A binder for citrate lyase holo-[acyl-carrier protein] synthase faced a mixed surface: a helix bearing leucines and isoleucines among charged side chains, next to loops and strands rich in hydrogen-bonding groups. The problem was to cover the nonpolar patch without stranding the polar groups around it.

Target sequence: MNNTKISKLQEILEGREKRAHLQKKLLETYNIPLASFTLNIPGPEKNSPILKKIHHIGASILEEELRKRSIPLIYSETNESAAGPEQFFCIDWDATSIKRLTVSIEEKDDLGRLFDFDVFNENGSQISRQLLGLQGRKCLLCHEKPAICSRNKSHSLEELLKAVYNTIKDYESKK

Starting sequence of the 65-residue minibinder: QPIRMSPRLARRLLRFLADEDADFDDFARTLNGDDARAVRAIRRRSDGSRERMLDALEAMVYRGP

Here is the predicted structure of the unmutated complex.
């Protein structure tokens, strides 16, 4: 019986369900576009001190970009669960423009491959890279779409985690 | 094609898999059409094996945000 695995999976899924609930409440409360920020970290451990630090860095980058452009950040809220650190940004700006900005952060920053910004308009519809004619996110290892890599089991969880922590190590060596 | 599941559906599937006495068809009848289609696709890709379904669910959960 896989009680430890089942318990861990249950905790992660509970965290994701709470995330979805909070997101819906924020969209209803503020009725403006929302960015949902998490880390693209595979595996069961999503809350180590280094991962929380990386999450804070990504959040700070978005906040600074909004400030530089004088874009109103109306509300922001962090949440922590077994699903990892999460932060929501209710932003008074065009949802398409928000998505282009977050994609730019994901593509230009040294840690950007680990950032996962989901953007929703005020009606709760997701603004995808595909809707904007942008290339989809790529696998950390093979440059294929992550869905294709996952379905084909092209890379083990261990290989993906190694790539994640090498990315972090490289970033910290440059500071 | 990747199978997409809401966290709520994934939790329901996990509870089904954890209950070794639960019948799959009874579980699937509790789901709406899209949700039933998703869990049947996982079962099909797992050759009907409860253990392989759990492994597939684990991979989906661990690789998602």
């Amino acid at each position: 019986m896989n009680n430890t695995k089942i318990s861990k999976l249950q905790e992660i899924l509970e965290g994701r369900e709470k995330r979805a609930h909070l997101q819906k409440k924020l969209l209803e409360t503020y009725n403006i576009p929302l960015a949902s920020f998490t880390l693209n970290i595979p595996g069961p451990e999503k809350n180590s001190p280094i991962l929380k630090k990386i999450h804070h860095i990504g959040a700070s980058i978005l906040e600074e970009e909004l400030r530089k452009r004088s874009i109103p950040l109306i509300y922001s809220e962090t949440n922590e669960s077994a699903a990892g650190p999460e932060q929501f940004f209710c932003i008074d700006w065009d949802a398409t423009s928000i998505k282009r900005l977050t994609v730019s952060i994901e593509e230009k920053d040294d840690l950007g491959r680990l950032f996962d910004f989901d953007v929703f308009n005020e009606n709760g519809s997701q603004i995808s890279r595909q809707l904007l004619g942008l290339q989809g996110r790529k696998c950390l290892l093979c440059h294929e779409k992550p869905a294709i890599c996952s379905r084909n089991k092209s890379h083990s969880l261990e290989e993906l985690l190694k790539a994640v922590y090498n990315t972090i190590k490289d970033y910290e060596s440059k500071k | 094609q990747p199978i997409r599941m809401s966290p709520r559906l994934a939790r329901r599937l996990l509870r089904f898999l954890a209950d070794e006495d639960a019948d799959f068809d009874d579980f699937a009848r509790t789901l709406n059409g899209d949700d039933a289609r998703a869990v049947r696709a996982i079962r099909r890709r797992s050759d009907g094996s409860r253990e392989r379904m759990l492994d597939a669910l684990e991979a989906m959960v661990y690789r998602g945000p």

All structures and outcomes were computed, and none came from an assay. Each variant was made from, and compared with, the best design so far, called the template. Replaced residues always belonged to the binder, and their contact partners to the target.

The first replacement, Pro65→Asn, changed the C-terminal residue, whose backbone hydrogen-bonded to target Arg19. The binder showed a predicted gain in affinity. Asparagine kept that bond and added others to Thr38, Asp116 and the backbone of Leu39, probably because its amide can donate and accept hydrogen bonds, as proline's ring cannot. This variant became the template.

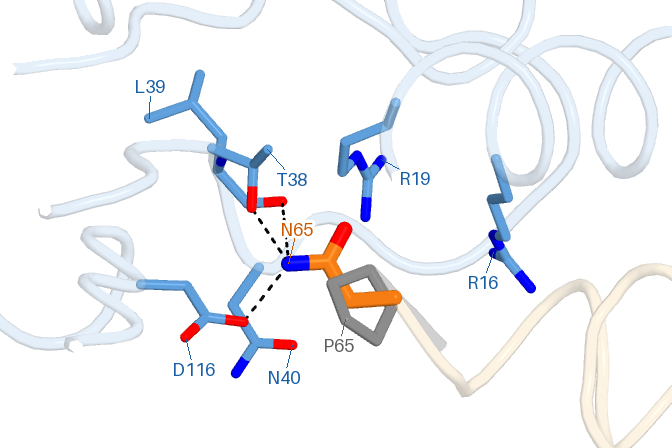
Pro65→Asn near target Arg19, Thr38, Leu39 and Asp116, with the old side chain gray, the new one orange and target residues blue. These views use one predicted model apiece and draw its polar contacts as dashes; the text follows the consensus of the predictions, so the two can differ.

Arg45→Leu, in helix 3, was paired with Glu58→Asp, in helix 4. Arg45 had no steady partner, whereas Glu58 lay against target Lys5 and Leu9 and formed a salt bridge with the lysine. Carrying both, the binder was greatly impaired in predicted binding, and no reliable complex emerged. Aspartate may have been too short to serve both partners, although losing Arg45 could also have mattered.

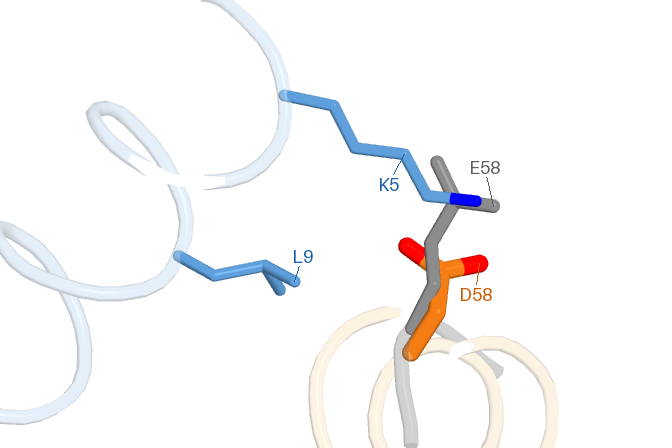
Glu58→Asp beside target Lys5 and Leu9.

Ser49→Asp altered a loop residue with no lasting contact, while Asn65→Pro removed the terminal amide bonded to target Thr38, Leu39 and Asp116. According to the model, the pair decreased binding. Pro65 made only backbone bonds, to Arg16 and Arg19, and binder residues 62 and 64 gained backbone bonds to Lys46. Losing the amide was the likely cause, consistent with the first variant.

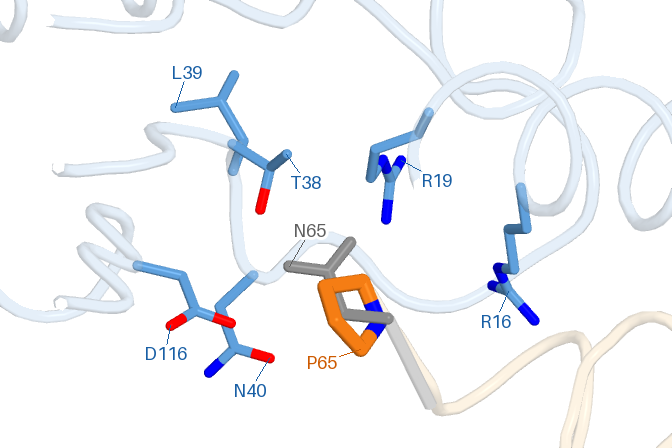
Asn65→Pro near target Arg16, Arg19, Thr38 and Asp116.

Met60→Ile changed a helix 4 residue that only grazed target Arg16. With this replacement, predicted binding weakened sharply, and the binder could not be placed with confidence. So small a contact did not explain the loss; the β-branched isoleucine may have disturbed the helix or the binder's own packing.

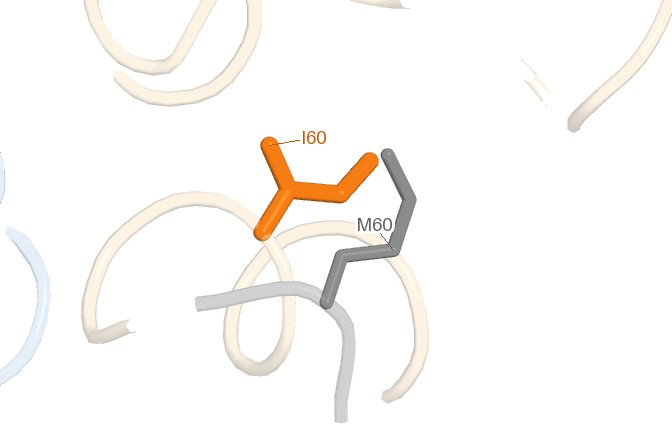
Met60→Ile, with the variant overlaid on the template's pose and no target residue near enough to draw.

Pro2→Tyr, at a loop position then lacking a steady partner, accompanied Arg11→Gln in helix 1. Arg11 hydrogen-bonded to target Gln10, rested on Leu13 and Glu14, and formed salt bridges with Glu14 and Glu17. Against the template, the variant roughly tied on predicted affinity. Gln11 kept the packing and hydrogen-bonded to Glu17, Tyr2 reached Ala147, and binder Ala18 lost touch with Ile6. The salt bridges appeared dispensable, unless the tyrosine compensated. The template was retained.

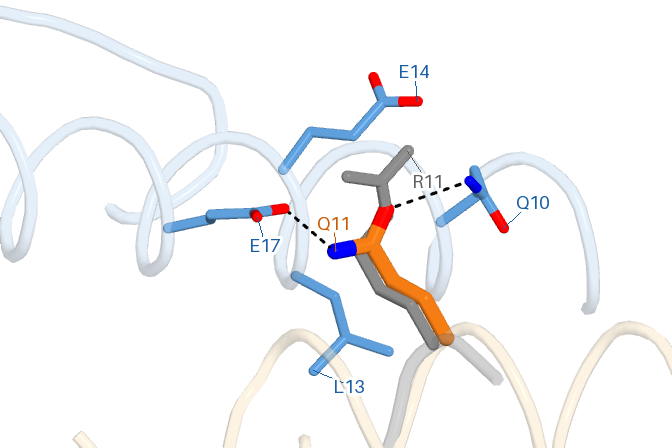
Arg11→Gln among target Gln10, Leu13, Glu14 and Glu17.

Val61→Trp came with Asn65→Thr. Val61, in helix 4, nestled against target Leu9, Ile12 and Leu13, its backbone bonded to Arg16, while Asn65 held the terminal hydrogen bonds. The binder showed a large predicted loss in affinity and had no dependable pose. Tryptophan may have overfilled the nonpolar patch, and threonine may have fallen short of the amide's partners; the effects were not separated.

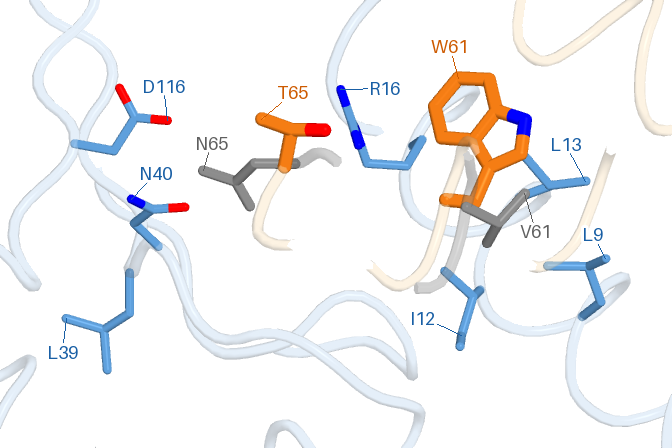
Val61→Trp and Asn65→Thr near target Leu9, Ile12, Leu13, Leu39 and Asp116.

Gly64→Asp added a side chain to a tail residue whose backbone bonded to target Arg16. Carrying it, the binder was essentially unchanged in predicted binding. The backbone bond survived, but the carboxylate formed no salt bridge, and binder Asn65 lost its bond to Thr38. The added charge apparently offered little, and glycine stayed.

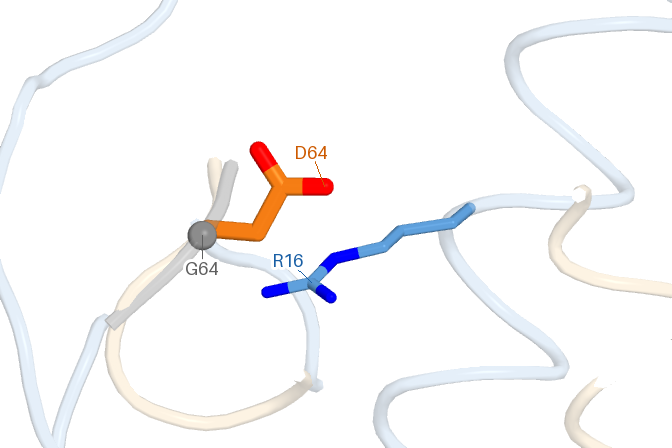
Gly64→Asp beside target Arg16.

Ala10→Gly removed a helix 1 methyl group that sat on target Leu13, and Arg50→Lys changed a helix 4 residue without a steady partner. According to the model, the pair increased binding. Gly10 merely brushed Leu13, and Lys50 found no lasting partner, so the contacts did not explain the gain. Both replacements entered the template.

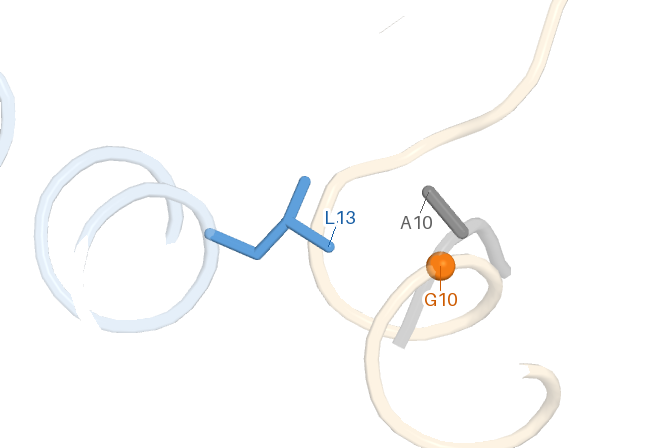
Ala10→Gly beside target Leu13.

Gly10→Phe and Gly64→Tyr put aromatic rings at two glycines, one skimming target Leu13 and the other bonded through its backbone to Arg16. With these, predicted binding weakened greatly. Yet Phe10 packed against Leu13, Tyr64 kept the backbone bond, and binder Arg11 gained a backbone bond to Gln10. The contacts gave no clear cause, though either ring may have crowded the interface.

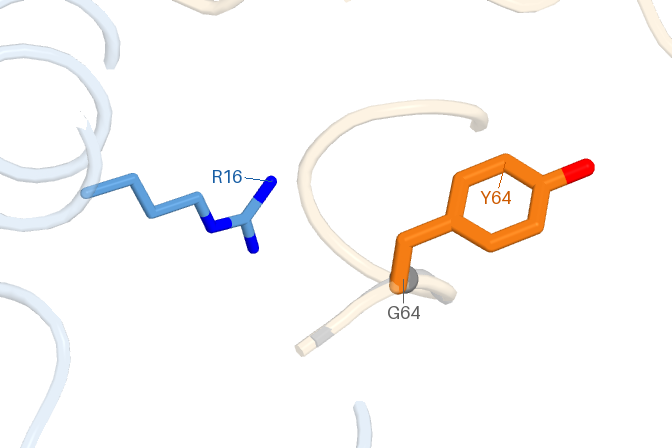
Gly64→Tyr beside target Arg16.

Asp55→Glu and Arg63→Lys conserved charge in helix 4, where Asp55 formed a salt bridge with target Lys5 and Arg63 bonded to the backbone of His155. The variant about tied with the template on predicted affinity. Glu55 lost the bridge, and binder Leu54 lost Ile6, but Lys63 kept its bond and touched Leu160, while binder Tyr62 reached Leu157. Gains and losses may have cancelled, and neither replacement was kept.

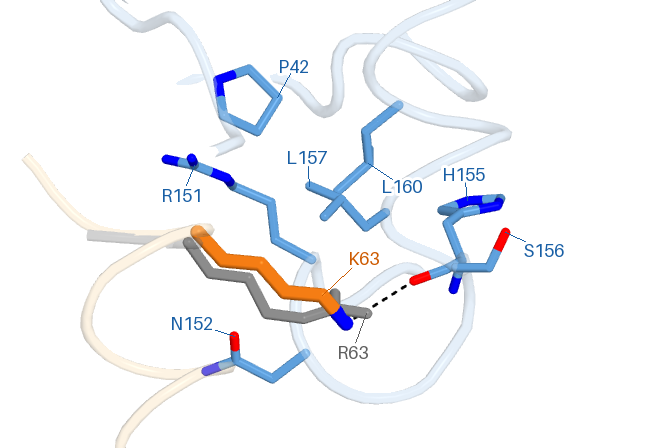
Arg63→Lys near target His155, Leu157 and Leu160.

Arg11→Met was combined with Glu20→Pro. Arg11 now lay across target Gln10, Leu13 and Glu14 and formed a salt bridge with Glu17; Glu20, in a loop, had no steady contact. The binder showed a predicted gain in affinity. Met11 packed against all four residues, while Pro20 stayed clear of the target. Methionine may have suited Leu13 and the aliphatic stems of its neighbors, or proline may have stiffened the loop. Both were carried forward.

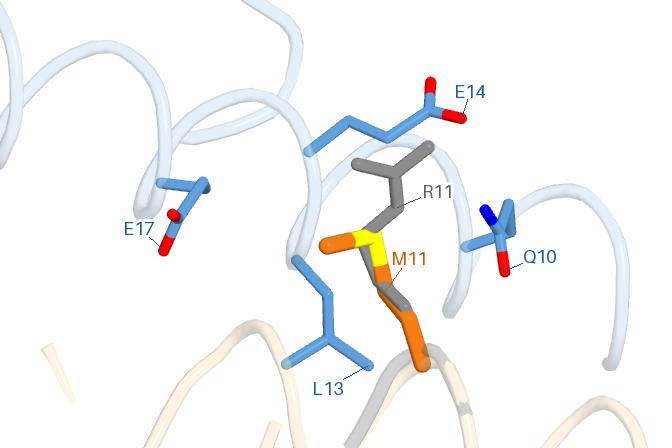
Arg11→Met among target Gln10, Leu13, Glu14 and Glu17.

Val61→Met, over target Leu9, Ile12 and Leu13, was joined by Gly64→Tyr, at the backbone link to Arg16. Carrying both, the binder was impaired in predicted binding. Met61 preserved valine's contacts, but Tyr64 traded Arg16 for packing on Asn40, Pro42 and Leu140, and binder Asn65 lost its bonds to Arg19, Thr38 and Asp116. The ring plausibly displaced the tail, although methionine could have contributed.

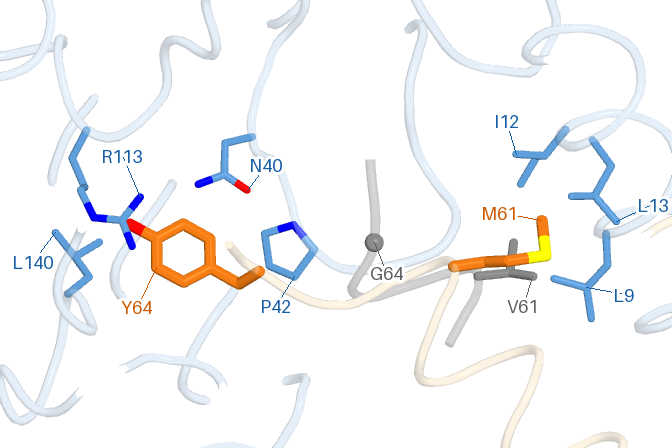
Val61→Met and Gly64→Tyr near target Leu9, Ile12, Leu13, Asn40, Pro42 and Leu140.

Ile42→Leu, at a helix 3 position with no steady partner, was paired with Gly64→Asp, at the residue bonded to target Arg16. According to the model, binding was largely unaffected. Leu42 made no lasting contact, Asp64 kept the backbone bond, and binder Asn65 again lost Thr38. Neither seemed to add anything, and the template stood.

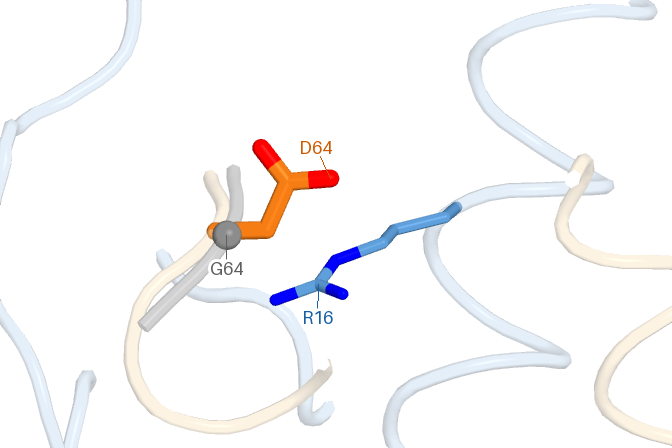
Gly64→Asp, from the variant also carrying Ile42→Leu, beside target Arg16.

Gly64→Asp was then made alone, at the same link to target Arg16. Predicted binding held steady, and glycine was retained. Once more the Arg16 bond persisted and binder Asn65 lost Thr38, suggesting that this one terminal bond was expendable.

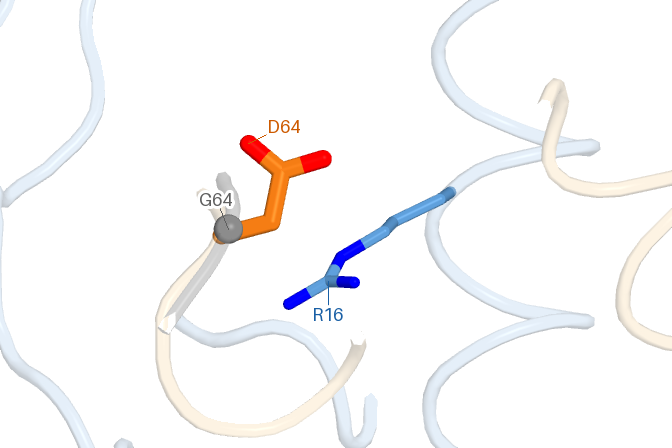
Gly64→Asp alone, beside target Arg16.

Leu9→Ala shortened a helix 1 residue with no steady contact, while Met11→Arg replaced the side chain covering target Gln10, Leu13, Glu14 and Glu17. The variant roughly tied on predicted affinity and was not kept. Arg11 restored the Glu17 salt bridge, hydrogen-bonded to Gln10 and retained the other packing, and binder Lys50 reached Met1. Position 11 thus seemed to accept either long side chain, which cautioned against crediting methionine alone for the earlier gain.

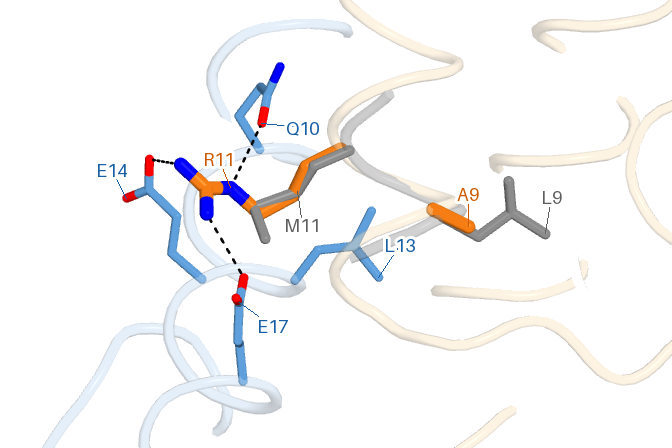
Met11→Arg and Leu9→Ala in the binder, with target Gln10, Leu13, Glu14 and Glu17.

Leu14→Asp, in helix 1, was combined with Glu58→Asp. Leu14 rested on target Ile6, Leu9 and Gln10, and Glu58 on Lys5 and Leu9. The binder showed a large predicted loss in affinity, with no credible docked arrangement. Burying a carboxylate against nonpolar side chains was probably costly, but Asp58 had also appeared in an earlier collapse, so neither could be singled out.

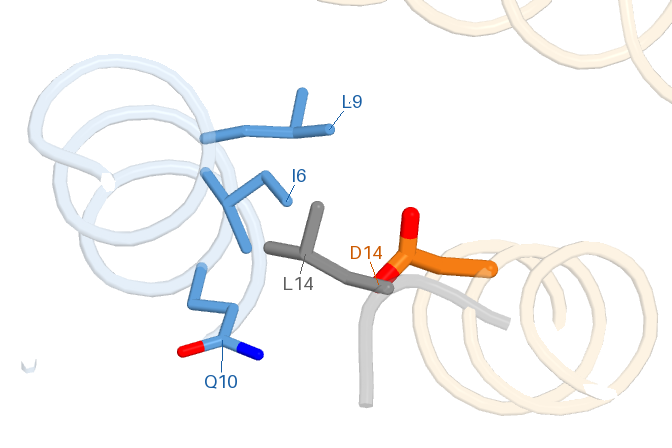
Leu14→Asp beside target Ile6, Leu9 and Gln10.

The best design carried Ala10→Gly, Arg11→Met, Glu20→Pro, Arg50→Lys and Pro65→Asn. It was predicted to bind far better than the starting design, through a confidently modelled interface.

Final sequence: QPIRMSPRLGMRLLRFLADPDADFDDFARTLNGDDARAVRAIRRRSDGSKERMLDALEAMVYRGN

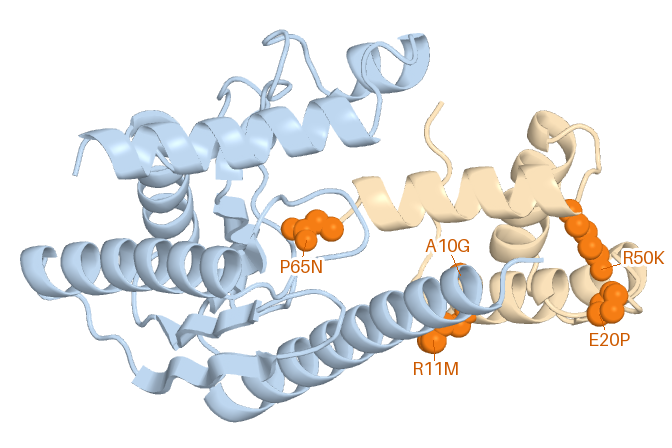
The final complex, with the target pale blue, the binder pale orange and side chains differing from the start as orange spheres.

The predictions favored covering the target's Ile6, Leu9, Ile12 and Leu13 with nonpolar side chains: binder Leu14, Leu54 and a compact Val61, with Tyr62 extending to target Gly43 and Pro44. At the edges, binder Glu58 and Asp55 paired with target Lys5, and binder Arg8 with target Glu17. Binder position 11 accepted long side chains, charged or neutral. The clearest single gain came from Asn65, whose amide reached target Thr38 and Asp116, while the tail's backbone held target Arg16 and Arg19.

The predictions also favored keeping Met60 and small residues at binder positions 10 and 64. They disfavored isoleucine at 60 and proline at 65 and, on the weaker evidence of paired replacements, aromatic rings at 10, 61 or 64 and aspartate at 14 or 58.